Fitting an antibody to the charged and aromatic face of a DUF4189 protein

How can a binder satisfy a surface that mixes charged helical side chains with aromatic rings on neighbouring strands? Covering the rings displaces water, but covering a charge is costly unless a polar partner replaces that water. The target posing this problem is a DUF4189 domain-containing protein from Acaryochloris, and the binder is an antibody Fv.

Target sequence: MFHSKISQVLIATMFSVPAVGLVGAQNALANANYGAMAYSVSTGSHGYSYDYTTPQEATNVAIRFCEKYAKTGDCKSLVVFKNGCGALARASDYSAGSGWGVDRATAESYALQSCQKYGPNCKVVSWVCTSR

Starting design: VH: EVKLHQSGAELVNPGASVKISCKAPGYTYKSYVIEWVKQRPGHGLEWIGEIYLKTGETNYNEKFKDKATFTADTSSNTAYMQLSSLTSDDSAVYYCAKYPDGYWGQGTTVTVSS VL: DIELTQSPSSMYASLGERVTITCKASQDFHIYINWFQQKPGKSPKTLIYHVDKLADGVPSRFSGSGSGQDYSLIISSLEFEDMGIYYCLQVDPRLDTFGGGTKLELK

The predicted pose of the binder on its target:
Amino acid sequence: MFHSKISQVLIATMFSVPAVGLVGAQNALANANYGAMAYSVSTGSHGYSYDYTTPQEATNVAIRFCEKYAKTGDCKSLVVFKNGCGALARASDYSAGSGWGVDRATAESYALQSCQKYGPNCKVVSWVCTSR
Amino acid sequence: EVKLHQSGAELVNPGASVKISCKAPGYTYKSYVIEWVKQRPGHGLEWIGEIYLKTGETNYNEKFKDKATFTADTSSNTAYMQLSSLTSDDSAVYYCAKYPDGYWGQGTTVTVSS
Amino acid sequence: DIELTQSPSSMYASLGERVTITCKASQDFHIYINWFQQKPGKSPKTLIYHVDKLADGVPSRFSGSGSGQDYSLIISSLEFEDMGIYYCLQVDPRLDTFGGGTKLELK
Repeated sequence: MFHSKISQVLIATMFSVPAVGLVGAQNALANANYGAMAYSVSTGSHGYSYDYTTPQEATNVAIRFCEKYAKTGDCKSLVVFKNGCGALARASDYSAGSGWGVDRATAESYALQSCQKYGPNCKVVSWVCTSR
Repeated sequence: EVKLHQSGAELVNPGASVKISCKAPGYTYKSYVIEWVKQRPGHGLEWIGEIYLKTGETNYNEKFKDKATFTADTSSNTAYMQLSSLTSDDSAVYYCAKYPDGYWGQGTTVTVSS
Repeated sequence: DIELTQSPSSMYASLGERVTITCKASQDFHIYINWFQQKPGKSPKTLIYHVDKLADGVPSRFSGSGSGQDYSLIISSLEFEDMGIYYCLQVDPRLDTFGGGTKLELK
């Protein structure tokens, strides 16, 4: 059987709260853009979501998008993020890692670090950012 | 695996509605998604939207959200697209598809008489 | 919204030639690109999914490549049955976008 290695997301929770308009900042968080990345270790397929209003919706969309291509039922969310970017890295043995941060470079770096713990020749295969 | 089967051609009056069916065989994946695609004569392909048969969830191209309505009957493995308030711009071939599996319906020609 | 610019819109090629059709996306973030072939009077057929994965039953002379905003469909040695119209598709959780198509004709 395929030996599956999926690592946990590094969480860099950053709220950029402007000094002016604290009510606006609270409303922005309530309407914050969520995204997610999902992965099928058995097929190497992945999915993503962005700009959803809840983490549950973002997660469900990413999994459905992943399953559209994987068709195995083994797609799992590897990262859920808010007001930023997520990334997914895949090793040559289909081990994977994910990460998120305030920008693409941070998310990709965390995804590679996560992936490198579990598999060889990690490459970023997907990234997405919320609109903010 | 198996082809998708669509309902036959439709000749309709302006302002009417039409409902196109897309039937999958009885031994299909439970996480089934059906894509709907439009092609006007001499034109390219245009994505209308999709329906996830297991959950009934839909995604519509904004351009078509007031034109097309997707439904499904999971007991018969059939997806439907209703087109409303038809105009001559709606005259086209309409396809259903499961692109990842490589399956496309044969197309349904809708002709809106003027 | 993501836009795809497919080029060329039409082309002529000889049997045995290497053919390259390109698809340029308007944004540089994750892109699922599929490629389809449509022969006259027939439904489209999936050739390539996930940028570079060959669909079942598709001849190995077809391949896909690309990253970022630039993607290509390649036919390594053109066969007579390869005449038709080729489309790229960007797949996204909210909106799929087709390219404008490339008509491939025998020279």

All structures and changes in binding here are computed, and none is measured in a laboratory. Binder residues are marked HC (heavy chain) or LC (light chain), and unmarked residues belong to the target. Numbering is sequential along each chain. Each design is made from, and compared with, the best so far, called the template.

Is HC Y29W with LC D92W bad news for binding? Yes, the prediction is far worse. HC Tyr29 has no steady target contact, whereas LC Asp92 hydrogen-bonds to Tyr50 and lies against it. A bulky indole there may disrupt the fit, but the variant has no reliable modelled position, so this is conjecture.

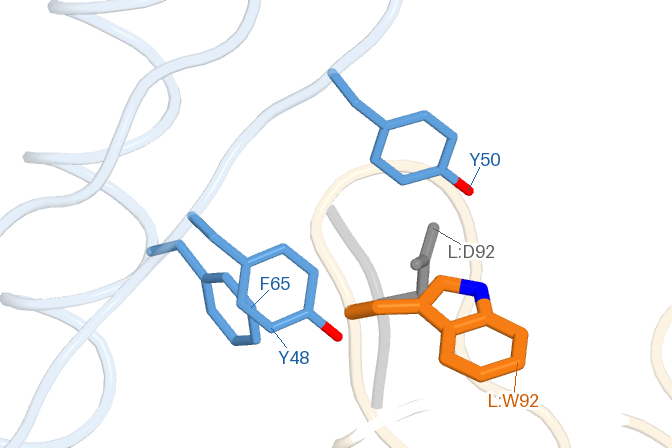
LC D92W near Tyr48, Tyr50 and Phe65, with the old side chain gray, the new one orange and target residues blue. In every panel, a dashed line is a polar contact in that particular model; the text counts only contacts that most of the models share.

True or false: HC Y99W with LC P93H would cost some binding. True, binding is predicted to fall. HC Tyr99 only grazes Lys68, while LC Pro93 rests on Tyr48 and Phe65. Histidine could sacrifice proline's compact fit and backbone rigidity, though the new complex is too uncertain to show this.

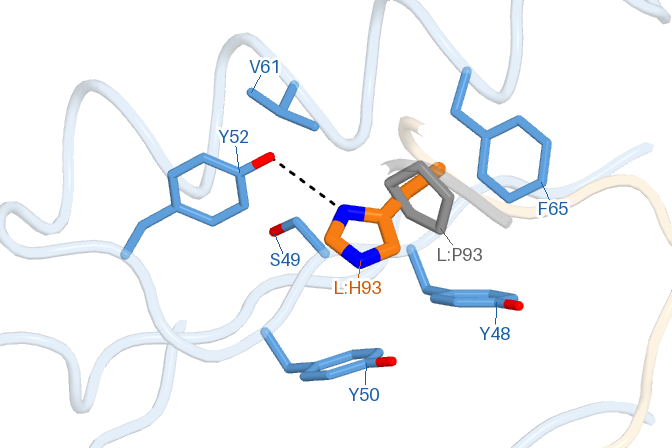
LC P93H among Tyr48, Tyr50 and Phe65.

Evaluate HC Y29W/E50L: better binder, worse binder, or equivalent? Worse, by prediction. HC Glu50 forms a salt bridge with Lys68, which leucine cannot do. That is a plausible cause, but the placement is uncertain and the tryptophan may contribute.

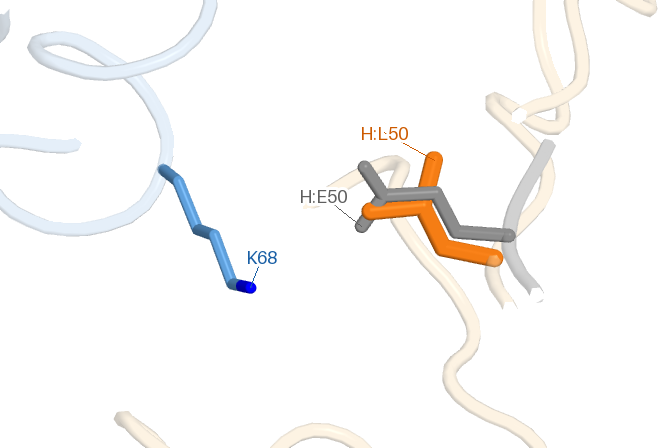
HC E50L beside Lys68.

In what direction, if any, would HC D101E with LC N34Y move binding? Downward, as modelled. HC Asp101 pairs with Lys71, and LC Asn34 hydrogen-bonds to Tyr69. Both replacements are larger and might overshoot their partners, although no dependable structure emerges.

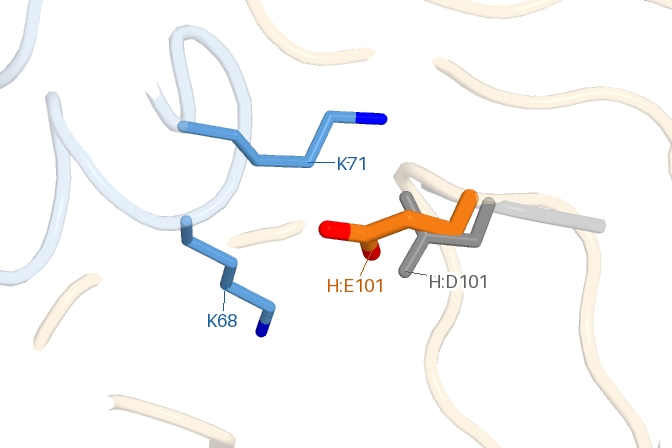
HC D101E near Lys68 and Lys71, with the variant laid onto the earlier pose.

Is LC D92E/R94S worse at binding than the template? Yes, it is predicted to be far worse. LC Arg94 hydrogen-bonds to the backbone of Tyr50 and Asp51 and lies along Asp51 and Tyr52. Serine probably lacks that reach, and glutamate may misplace the carboxylate that meets Tyr50. Again the docking is too uncertain to tell.

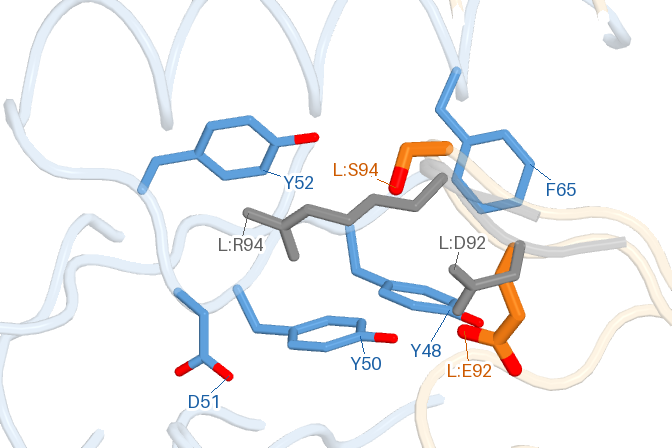
LC D92E/R94S near Tyr50, Asp51 and Tyr52, with the variant laid onto the earlier pose.

Is LC V91E/R94K bad news for binding? No, it is very good news in the prediction, and this design becomes the template. LC Val91 offers Phe65 and Tyr69 only nonpolar contact. Glutamate keeps that contact while adding a salt bridge to Lys68 and a hydrogen bond to Tyr69. LC Lys94 gives up Asp51 but still reaches the Tyr50 backbone and Tyr52. The new acid seems the likelier source of the gain, though neither substitution is tested alone.

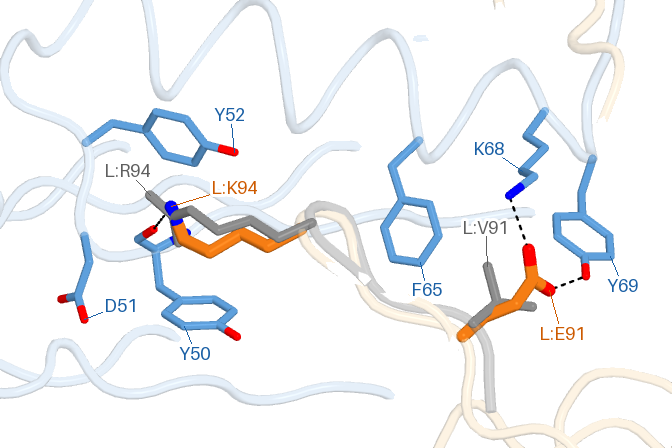
LC V91E/R94K with Tyr50, Tyr52, Phe65, Lys68 and Tyr69.

True or false: HC E35Y/P100M with LC H30M/Y32T would cost some binding. True, a loss is expected. HC Tyr35 reduces a salt bridge with Lys68 to a hydrogen bond, and HC Met100 loses proline's close fit against Lys68 and Tyr69. LC Met30 trades a hydrogen bond to Tyr48 for contact with Val125, Ser126 and Trp127. LC Thr32 only brushes Tyr69, where tyrosine hydrogen-bonds to His46 and meets Tyr48 and Phe65. Any of these losses could matter.

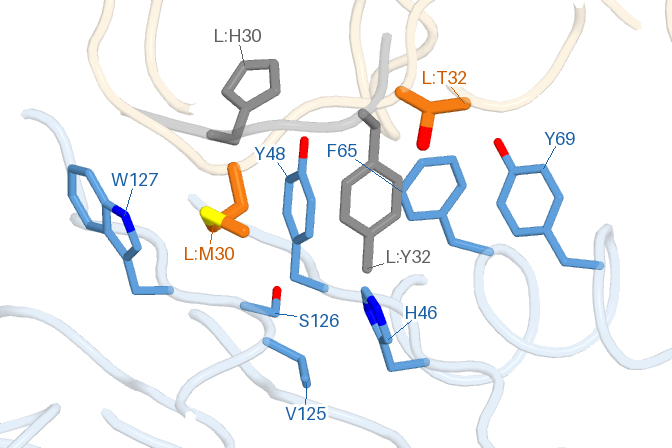
LC H30M/Y32T near His46, Tyr48, Phe65 and Trp127.

Evaluate HC V33N/E57D: better, worse, or equivalent? A better binder, by prediction, and the new template. HC Asn33 touches Lys68 as valine does, and the shorter HC Asp57 preserves the salt bridge to Arg64. Farther away, LC His30 gains a hydrogen bond to the Trp127 backbone and contact with Val128. The substituted residues' own contacts do not explain the gain.

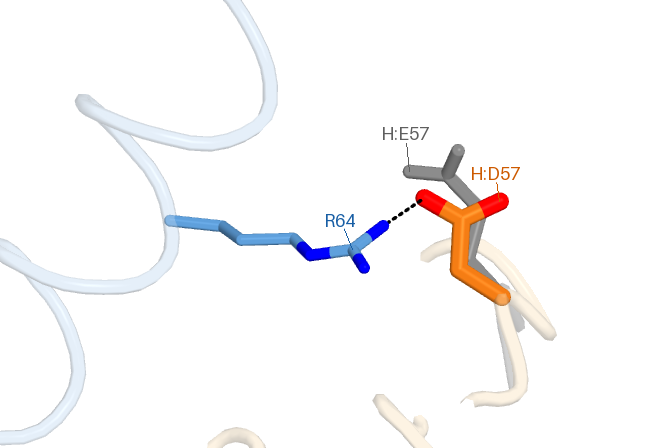
HC E57D beside Arg64.

Which way, if any, would HC Y29N/K54G/Y99F with LC F29R move binding? Upward, as computed, so all are carried forward. HC positions 29 and 54 have no steady target contact before or after, and HC Phe99 merely skims Lys68. LC Phe29 scarcely reaches Tyr48 and Trp127, whereas LC Arg29 lies against Trp127 and hydrogen-bonds to Ser126 through backbone atoms. Arginine's flat, charged tip suits aromatic rings and may help, although its effect is not isolated.

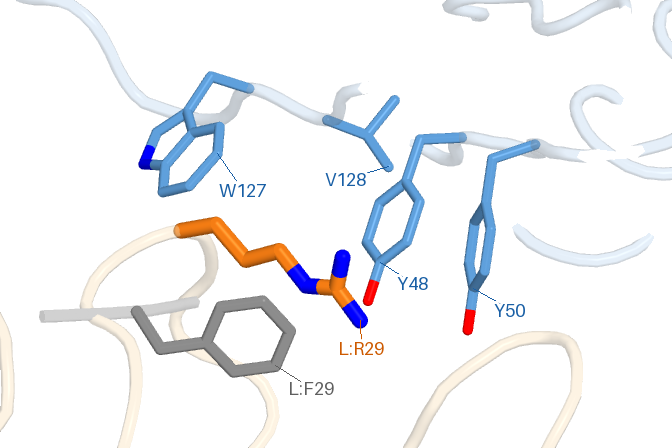
LC F29R near Tyr48, Tyr50 and Trp127, with the old binder laid onto the new pose.

Does HC F99W/D101V with LC D92N/P93M bind worse than the template? Yes, far worse in the model. HC Trp99 still only grazes Lys68, and HC Val101 abandons the salt bridge to Lys71. LC Asn92 loses aspartate's hold on Tyr50, keeping a backbone hydrogen bond with Tyr48. LC Met93 spreads toward His46, Gly47 and Tyr69, while LC Tyr32 loses His46 and Phe65. Methionine may be crowding its neighbour, so its wider contact need not mean a better fit.

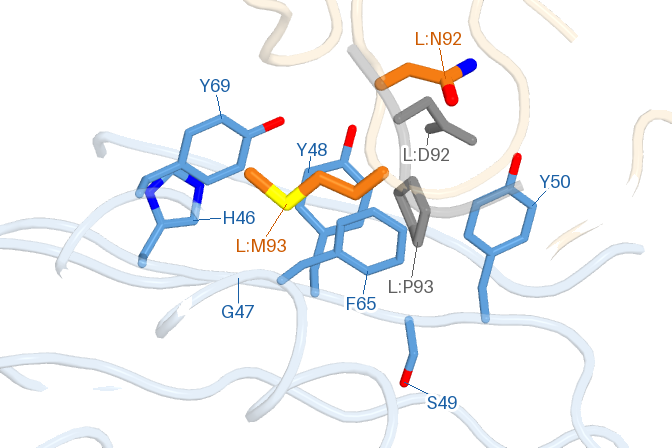
LC D92N/P93M among His46, Tyr48, Tyr50, Phe65 and Tyr69.

Is HC S31G/G56L with LC L95K bad news for binding? No, it is predicted to be good news, and the template takes all three. None of the original residues steadily touches the target, and afterwards only HC Gly31 brushes Glu67 and Lys68. Elsewhere, LC Arg29 gains a hydrogen bond to Tyr50 while LC Asp92 loses Tyr48. A change in loop shape is possible, but the contacts give no clear explanation.

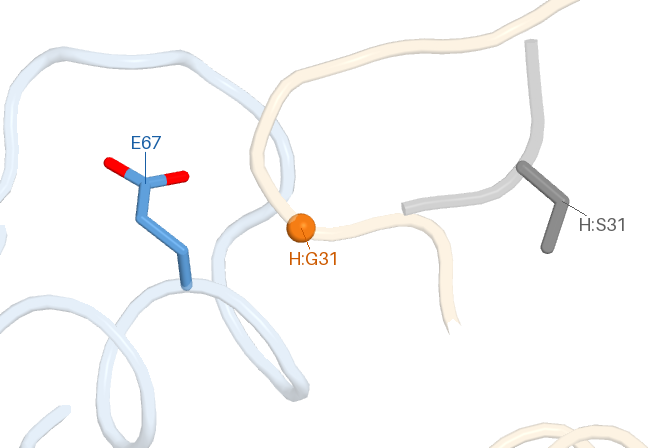
HC S31G near Glu67, with the old binder laid onto the new pose.

True or false: LC D28A/D92H would cost some binding. True, and the predicted loss is large. LC Ala28 retains little of aspartate's contact with Trp127. LC His92 keeps both the packing and the hydrogen bond with Tyr50, yet HC Asp57 loses Arg64 and LC His30 loses its backbone bond to Trp127. The damage may therefore come from a wider shift.

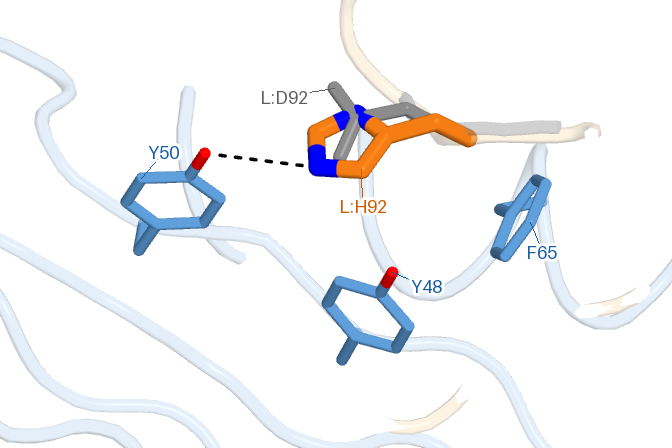
LC D92H near Tyr48, Tyr50 and Phe65.

Evaluate HC D101I with LC D92A: better, worse, or equivalent? A far worse binder, by prediction. HC Ile101 leaves Lys71 without its salt bridge, and LC Ala92 loses Tyr50 and just touches Phe65. Nonpolar side chains cannot replace either polar interaction, which probably contributes to the drop.

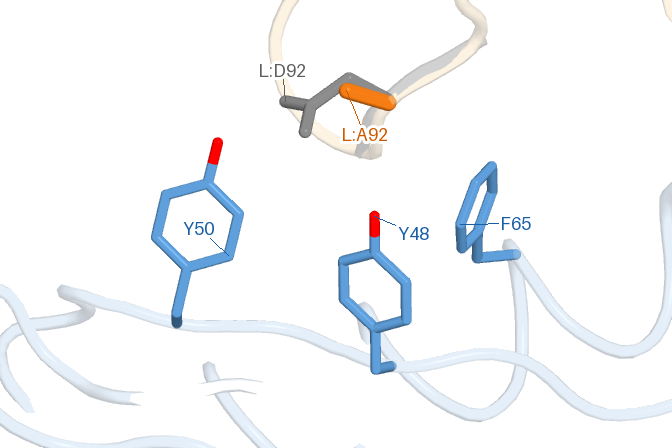
LC D92A near Tyr48, Tyr50 and Phe65.

In what direction, if any, would LC Y32W/N34D/D92N move binding? Downward, as modelled. LC Trp32 covers the same rings as tyrosine but loses the hydrogen bond to His46. LC Asp34 gives up a faint contact with Tyr69. LC Asn92 still hydrogen-bonds to Tyr50, while LC Arg29 no longer does. The lost hydrogen bonds may matter, but the blame cannot be divided.

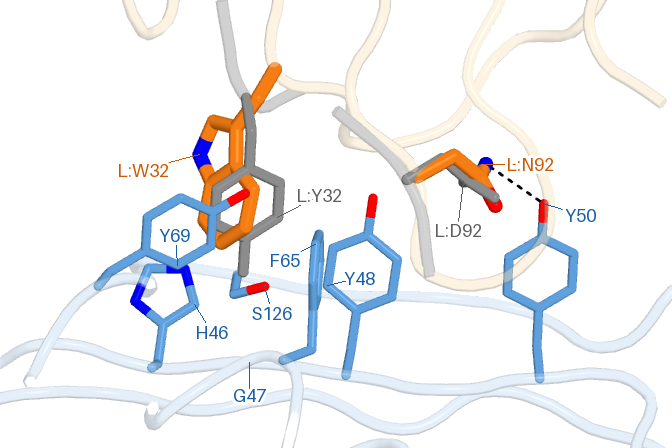
LC Y32W/D92N among His46, Tyr48, Tyr50, Phe65 and Tyr69.

The best design overall carries HC Y29N/S31G/V33N/K54G/G56L/E57D/Y99F and LC F29R/V91E/R94K/L95K. It has a confidently modelled interface and is predicted to bind far better than the starting design.

Final design: VH: EVKLHQSGAELVNPGASVKISCKAPGYTNKGYNIEWVKQRPGHGLEWIGEIYLGTLDTNYNEKFKDKATFTADTSSNTAYMQLSSLTSDDSAVYYCAKFPDGYWGQGTTVTVSS VL: DIELTQSPSSMYASLGERVTITCKASQDRHIYINWFQQKPGKSPKTLIYHVDKLADGVPSRFSGSGSGQDYSLIISSLEFEDMGIYYCLQEDPKKDTFGGGTKLELK

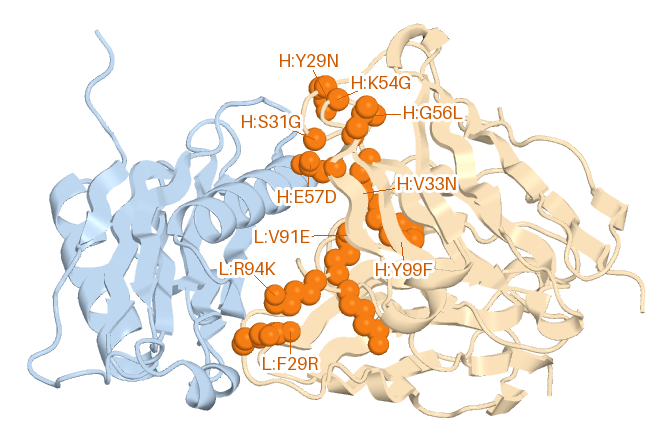
The whole final complex, with the target pale blue, the binder pale orange and side chains that differ from the start as orange spheres.

What does this target want from a binder? On its helical side, the predictions favor acids facing the basic residues: HC Glu35, HC Glu50, LC Glu91 and LC Asp96 around Lys68, HC Asp57 at Arg64, and HC Asp101 at Lys71. Across the aromatic patch, they favor close packing combined with hydrogen bonding. LC Tyr32 bonds to His46 amid the rings, compact LC Pro93 fits against Tyr48, Tyr50 and Phe65, and long, basic LC Lys94 reaches the Tyr50 backbone. LC Arg29 and LC His30 engage the strand around Trp127.

The predictions also favor keeping LC Asp92 against Tyr50. Every design that replaces it fares worse, even when the hydrogen bond survives, although it is never changed alone. With the same caution, avoid exchanging the salt-bridging acids for uncharged residues, enlarging LC Pro93, or removing the hydroxyl-bearing ring of LC Tyr32.